# Side-chain changes in a minibinder against a bacterial CBS domain-containing protein

The starting design is a helical minibinder of 88 residues that lies against a bacterial CBS domain-containing protein, making contact through its first two helices.

Target sequence: MDCRICMSPLPTPLYTDQSAGTVIDFMRKHHLEFVPIVDRDNKFAGLVSTEKLMRMLLPKSIGMMRSIKHASYLRESAEDLQARMDDIRFRLIGDLLDPHAQTVHPDASLVDALMVISNRQYIVPVVDDDGLLVGAISYFSIMHALEAAQEERP

Starting design: SDDDDADDDYFYLFYNFDYRFLRLVAAILRALGGNRRRNRPLFRALVRLLAPKLAEYRARGFPRSRNPRVRRFYRAFARVYDEALRLA

Predicted starting complex, target first:
Amino acid sequence: MDCRICMSPLPTPLYTDQSAGTVIDFMRKHHLEFVPIVDRDNKFAGLVSTEKLMRMLLPKSIGMMRSIKHASYLRESAEDLQARMDDIRFRLIGDLLDPHAQTVHPDASLVDALMVISNRQYIVPVVDDDGLLVGAISYFSIMHALEAAQEERP
Amino acid sequence: SDDDDADDDYFYLFYNFDYRFLRLVAAILRALGGNRRRNRPLFRALVRLLAPKLAEYRARGFPRSRNPRVRRFYRAFARVYDEALRLA
């Protein structure tokens, strides 16, 4: 099986020049841990992850306060957290990207996608020779492809 | 004991991804295992992906952990690895 067969088609893409609030809302709505991002030429630009977003929400002083041993080191008001969230939401999506995100070619074996997933990247962008984002591979897309392959055998 | 409960929480925190990956591999073997010849290269690749994880677990003492949930996790991983190896 190759990645072309195992991939899901993409919904309306998210772009590097949109606000970060757009991708945050998209991730919340669809319960996504990763979202692939493209530029205006539909070339793959990177992934946004919940891990990076959560790190951006942490107060800068947490690094200085790591020696403080108790759960209350997050004693900030709801207003302080909201202000950091508002600040993040007005940044560009392009500023949030993981530059080391791994991708696979549509003609690549499913094994290449599984290797990426085994390294804790749960969404694998499928990118062609022109750099275009043509799909994504996930647990669900692999299971769907396996189901379809079994149904083709009488 | 309370220490055993805390060990369980930390274990699943750090190895939740490994468990999710194992479940994916198990599902692939279940779906394709009946067509061994066609899927043999995939099963060989799964063996290669699982082997370093098993080596890590052995080095960290999972097979003989005093926590029964850690031993069960290891046995589940080893069982899936053995099935992949049998099909390869």

Nothing here has been tested in an assay; all structures and effects on binding are computed.

On helix 1, binder L24, A27, I28, A31 and L32 cover a hydrophobic patch formed by target L114, I117, Y139, I142, M143 and L146. Binder F14, F17, R20 and F21 meet the more polar target residues E33, S118, R120 and Y122. Helix 2 rests on target V111, L114, M115 and S118.

Each design is compared with the reference, the best design so far. All changes are in the binder.

## I28L

I28, on helix 1, packs against target L114. The leucine variant is probably a better binder. L28 also reaches target L146, although binder A31 loses its contacts with target L146 and Q150. Branching farther from the backbone may help leucine span the patch. This design becomes the reference.

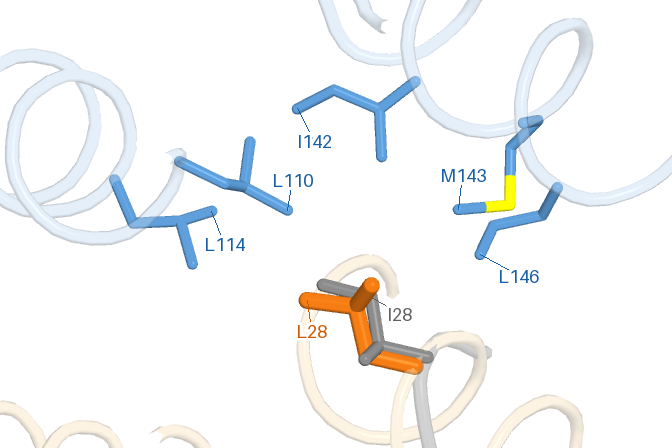
I28L near target L114 and L146, with the old side chain gray, the new one orange and target residues blue. Dashes in these pictures mark polar contacts in a single prediction; the text counts only contacts that most of the models share.

## F17H, A31R, L49M and F77H

Binder F17 packs against target R120 and Y122, A31 grazes target L146 and Q150, and L49 contacts target L114 and M115. F77, on helix 3, has no steady contact. All told, this variant is predicted to bind far more weakly. No reliable pose emerges, and the loss cannot be assigned to one change.

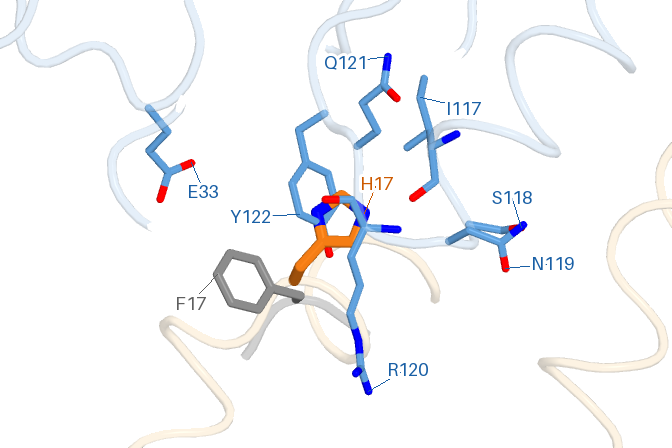
F17H, laid onto the reference pose, near target R120 and Y122.

## D18Q, L28I, L42I and A45M

Binder D18 forms a salt bridge with target R120, and L28 contacts target L114 and L146. On helix 2, L42 brushes target V111 and L114, while A45 sits against V111. The expectation is that these changes greatly weaken binding. The placement becomes uncertain. Glutamine gives up the bridging charge, and methionine may crowd the space alanine occupied.

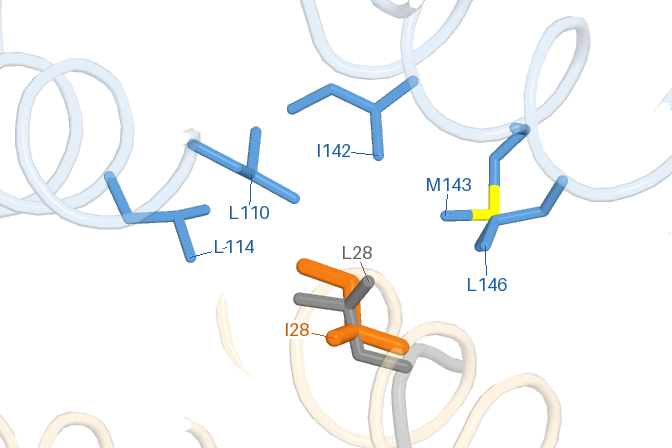
L28I, laid onto the reference pose, near target L114 and L146.

## F17L, D18S and F21R

On helix 1, F17 contacts target R120 and Y122, D18 pairs with R120, and F21 covers target I117 and S118. Predicted affinity turns out much lower, with no dependable pose. Removing an acid and adding an arginine near target R120 plausibly replaces attraction with repulsion.

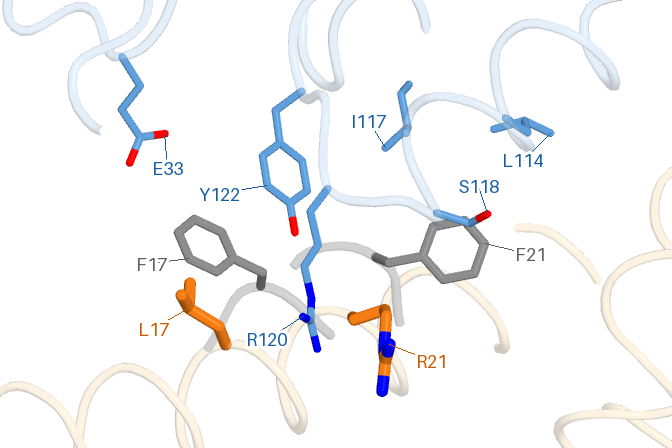
F17L and F21R, laid onto the reference pose, near target I117, S118 and R120.

## L32K

L32, late in helix 1, packs against target L146. With lysine here, interaction with the target is expected to be disfavored. K32 still touches L146, but a flexible, charged side chain probably suits this nonpolar neighbor less well.

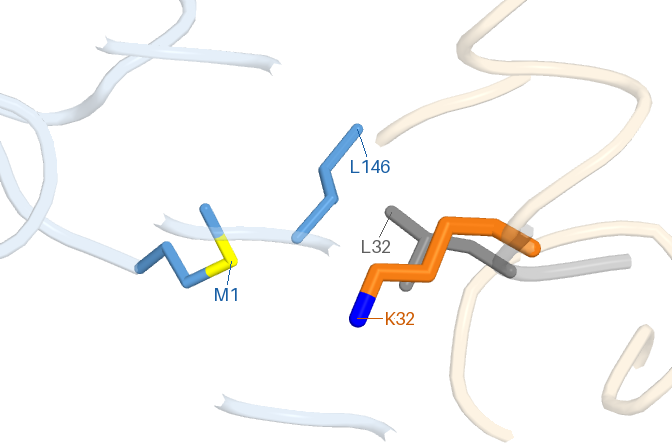
L32K beside target M1 and L146.

## L28E, L32F and A45S

Binder L28 contacts target L114 and L146, L32 shares L146, and A45 meets target V111. The combination is probably a much worse binder. It has no well-defined pose. Burying glutamate in the hydrophobic patch is a likely cost, though the other changes may contribute.

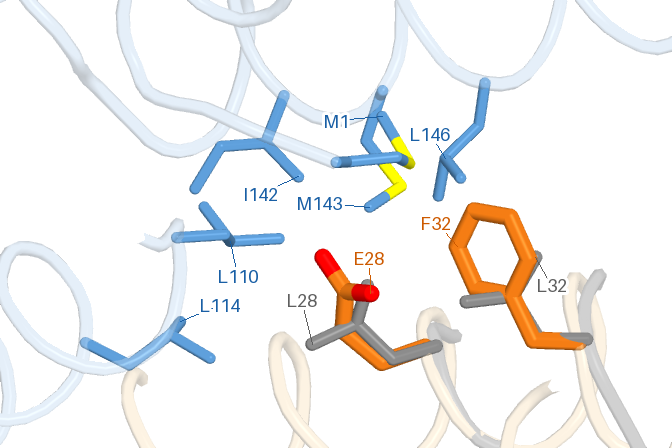
L28E and L32F, laid onto the reference pose, near target L114 and L146.

## F17I, G33A and K53R

Binder F17 lies against target R120 and Y122, while binder G33 has no steady contact. K53, on helix 2, packs on target S118 and hydrogen-bonds to its backbone. Overall, modelled binding is far weaker. Without a trustworthy pose, the cause remains open.

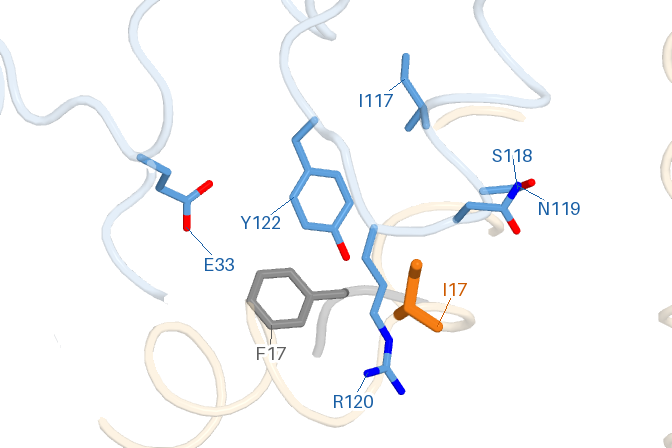
F17I near target R120 and Y122.

## F14M, R20L, R23G and L32I

Along helix 1, F14 grazes target R120, R20 bridges to target E33, R23 brushes target Y139, and L32 contacts target L146. These changes are expected to weaken binding sharply. The model cannot place the binder reliably. Leucine cannot retain the salt bridge, and glycine may loosen the helix.

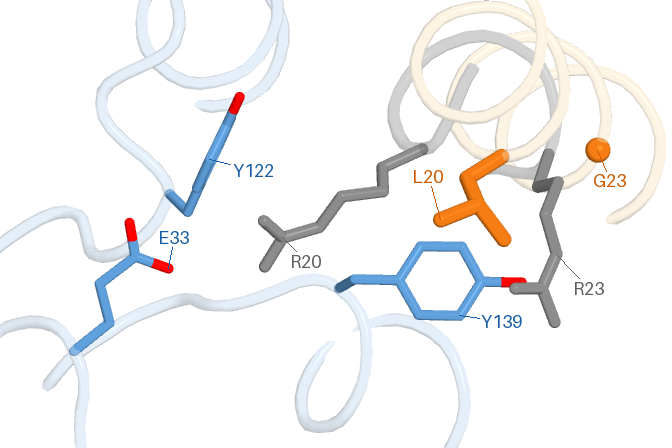
R20L and R23G near target E33, Y122 and Y139.

## F14H

F14, early in helix 1, makes only marginal contact with target R120. Computed affinity after the change is much lower. Binder H14 and A31 form backbone hydrogen bonds with target R120 and Q150, respectively, while binder K53 loses its bond to target S118. These shifts do not explain so large a drop.

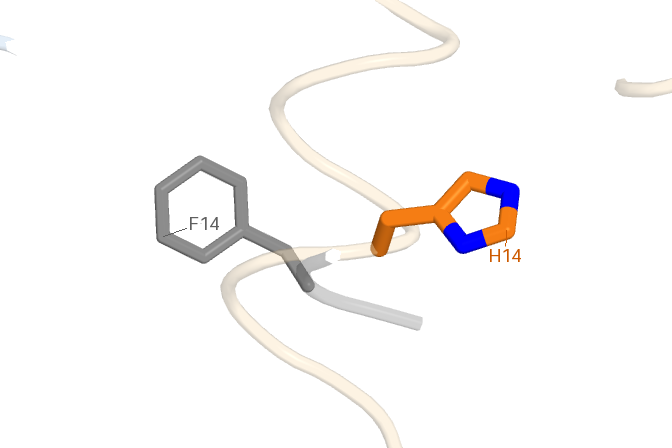
F14H, with no target residue close enough to be drawn.

## D2P, A31K, N67R and Y81R

Binder A31 skims target L146 and Q150. Loop residues D2 and N67 and helix 3 residue Y81 have no steady contacts. In this variant, interaction with the target is predicted to be favored.

Binder K31 packs against target M143 and forms a salt bridge with target E147, while binder E56 gains a bridge to target R120. Lysine seems suited to the patch's edge, offering a hydrocarbon stem and a charged tip. The other new residues stay clear of the target, but no change is isolated. All four enter the reference.

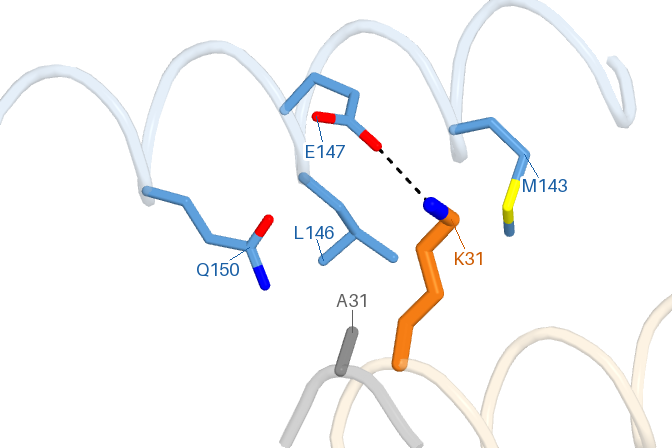
A31K near target M143, L146, E147 and Q150.

## L28I

In the updated reference, binder L28 contacts target L114 and M143. Restoring isoleucine is probably a neutral change. I28 keeps only L114, while binder F17 and K31 gain backbone hydrogen bonds with target Y122 and Q150, respectively. Leucine's earlier advantage appears to depend on context, perhaps because K31 now also covers M143. The reference retains L28.

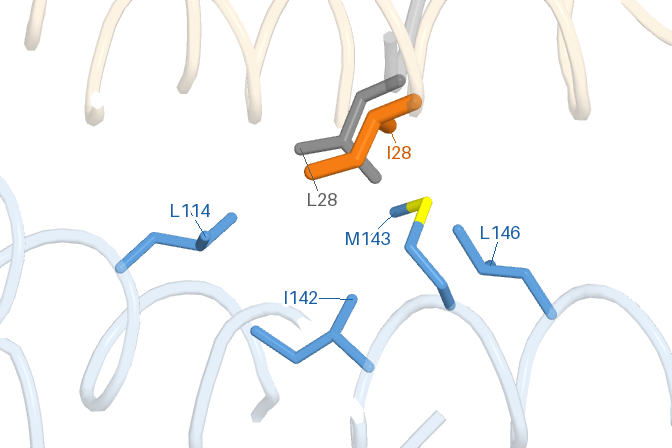
L28I near target L114 and M143.

## F21H, L28F and K53T

Binder F21 covers target I117 and S118, and L28 contacts target L114 and M143. Binder K53 bonds to the S118 backbone, close to the like charge of target R120. Taken together, the changes give far weaker predicted binding. No convincing pose remains. Histidine is more polar than the ring it replaces, phenylalanine may crowd the patch, and threonine probably cannot reach S118.

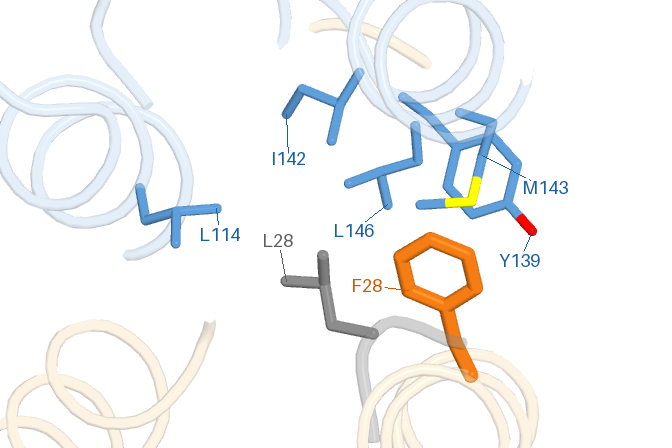
L28F, laid onto the reference pose, near target L114 and M143.

## F17Q, D18G and F21M

Binder F17 now rests on target F34 and R120, D18 pairs with R120, and F21 contacts target I117 and S118. A large loss of binding is expected. The pose is unresolved, possibly because two aromatic rings and a salt bridge disappear from one stretch of helix.

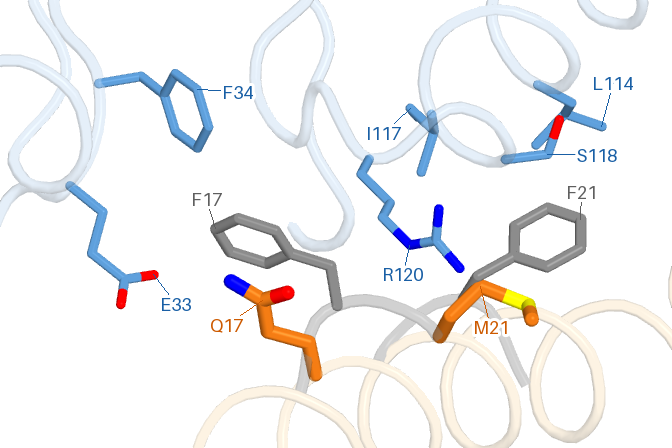
F17Q and F21M, laid onto the reference pose, near target F34, I117 and R120.

## D7E, R20K and F21L

Binder D7 lies in a loop without steady contacts. R20 bridges to target E33 and packs against target Y122, while F21 covers target I117 and S118. Modelled affinity turns out much lower.

Binder K20 contacts target Y139 instead, L21 keeps only S118, and E7 remains free. Binder L24 loses target I117, and L28 and K31 lose target M143, although L28 gains target L146. The shorter side chains at 20 and 21 may let the helix slip.

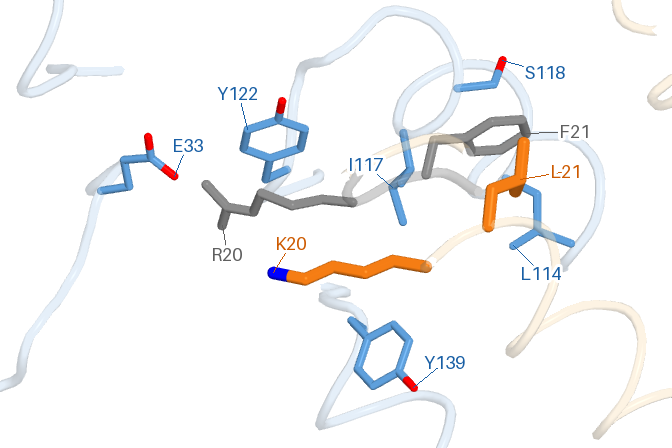
F21L and R20K near target E33, I117, S118 and Y139.

## N35R

N35, in the loop after helix 1, has no steady target contact. With arginine here, the predicted interaction is essentially unaffected. Binder R35 packs against target R153, where repulsion between like charges may offset the added contact. The change is not retained.

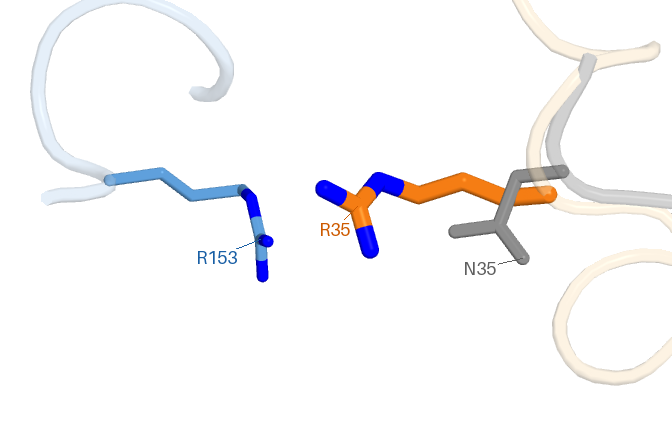
N35R beside target R153.

## L13D, Y15A and F17K

Early in helix 1, L13 has no steady contact, Y15 grazes target R120, and F17 packs against target F34 and R120. This variant is probably a better binder.

Binder K17 forms a salt bridge with target E51, packs against R120 and makes a backbone hydrogen bond with target Y122. Binder D13 and A15 only brush target R66 and R120, respectively. Binder F14 gains a backbone bond with R120, while binder E56 loses its bridge there. Lysine's reach to E51 may help, though the changes are not separated. All three are retained.

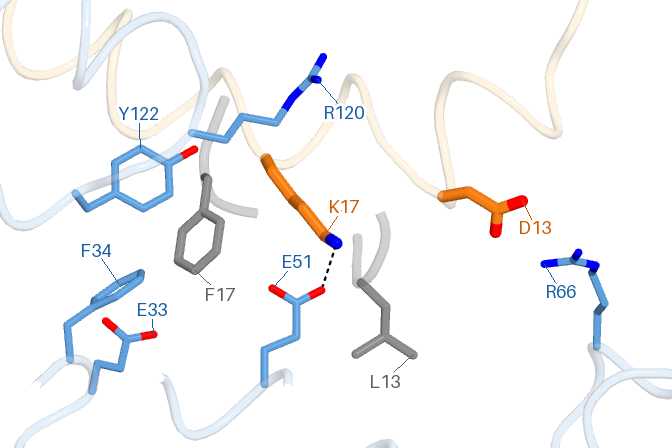
F17K and L13D near target E51, R66, R120 and Y122.

## The final design

The best design carries D2P, L13D, Y15A, F17K, I28L, A31K, N67R and Y81R. It is predicted to bind far better than the start, with a confidently modelled interface.

Final design: SPDDDADDDYFYDFANKDYRFLRLVAALLRKLGGNRRRNRPLFRALVRLLAPKLAEYRARGFPRSRRPRVRRFYRAFARVRDEALRLA

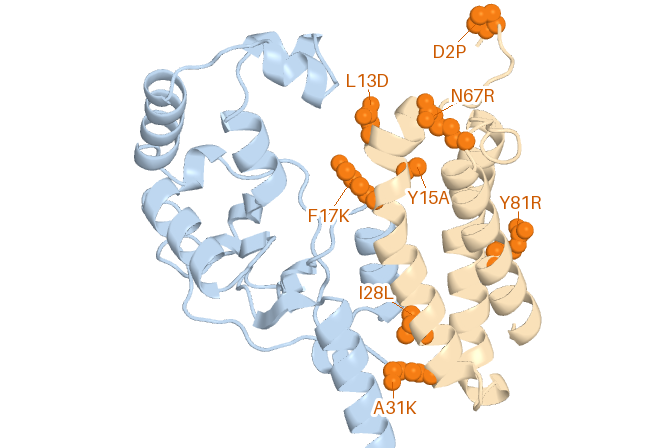
The final complex, with the target pale blue, the binder pale orange and changed side chains as orange spheres.

## What the target wants from a binder

The predictions favor nonpolar side chains over the target's hydrophobic patch: binder L24, leucine at 28 (or isoleucine in the design containing K31), and L32 against target L146. Binder A27, A45 and L49 extend this surface, while F21 covers target I117 and S118.

Around the patch, the favored designs use complementary charges: binder K17 with target E51, D18 with target R120, R20 with target E33, and K31 with target E147. Binder K53 supplies a hydrogen bond to the target S118 backbone. Support for these pairings comes from modelled contacts and combined changes.

Among single changes, the predictions argue against lysine at binder position 32 and histidine at 14, and show no gain from arginine at 35. With less certainty, they discourage an acid at 28 and the replacement of binder D18, R20, F21 or K53.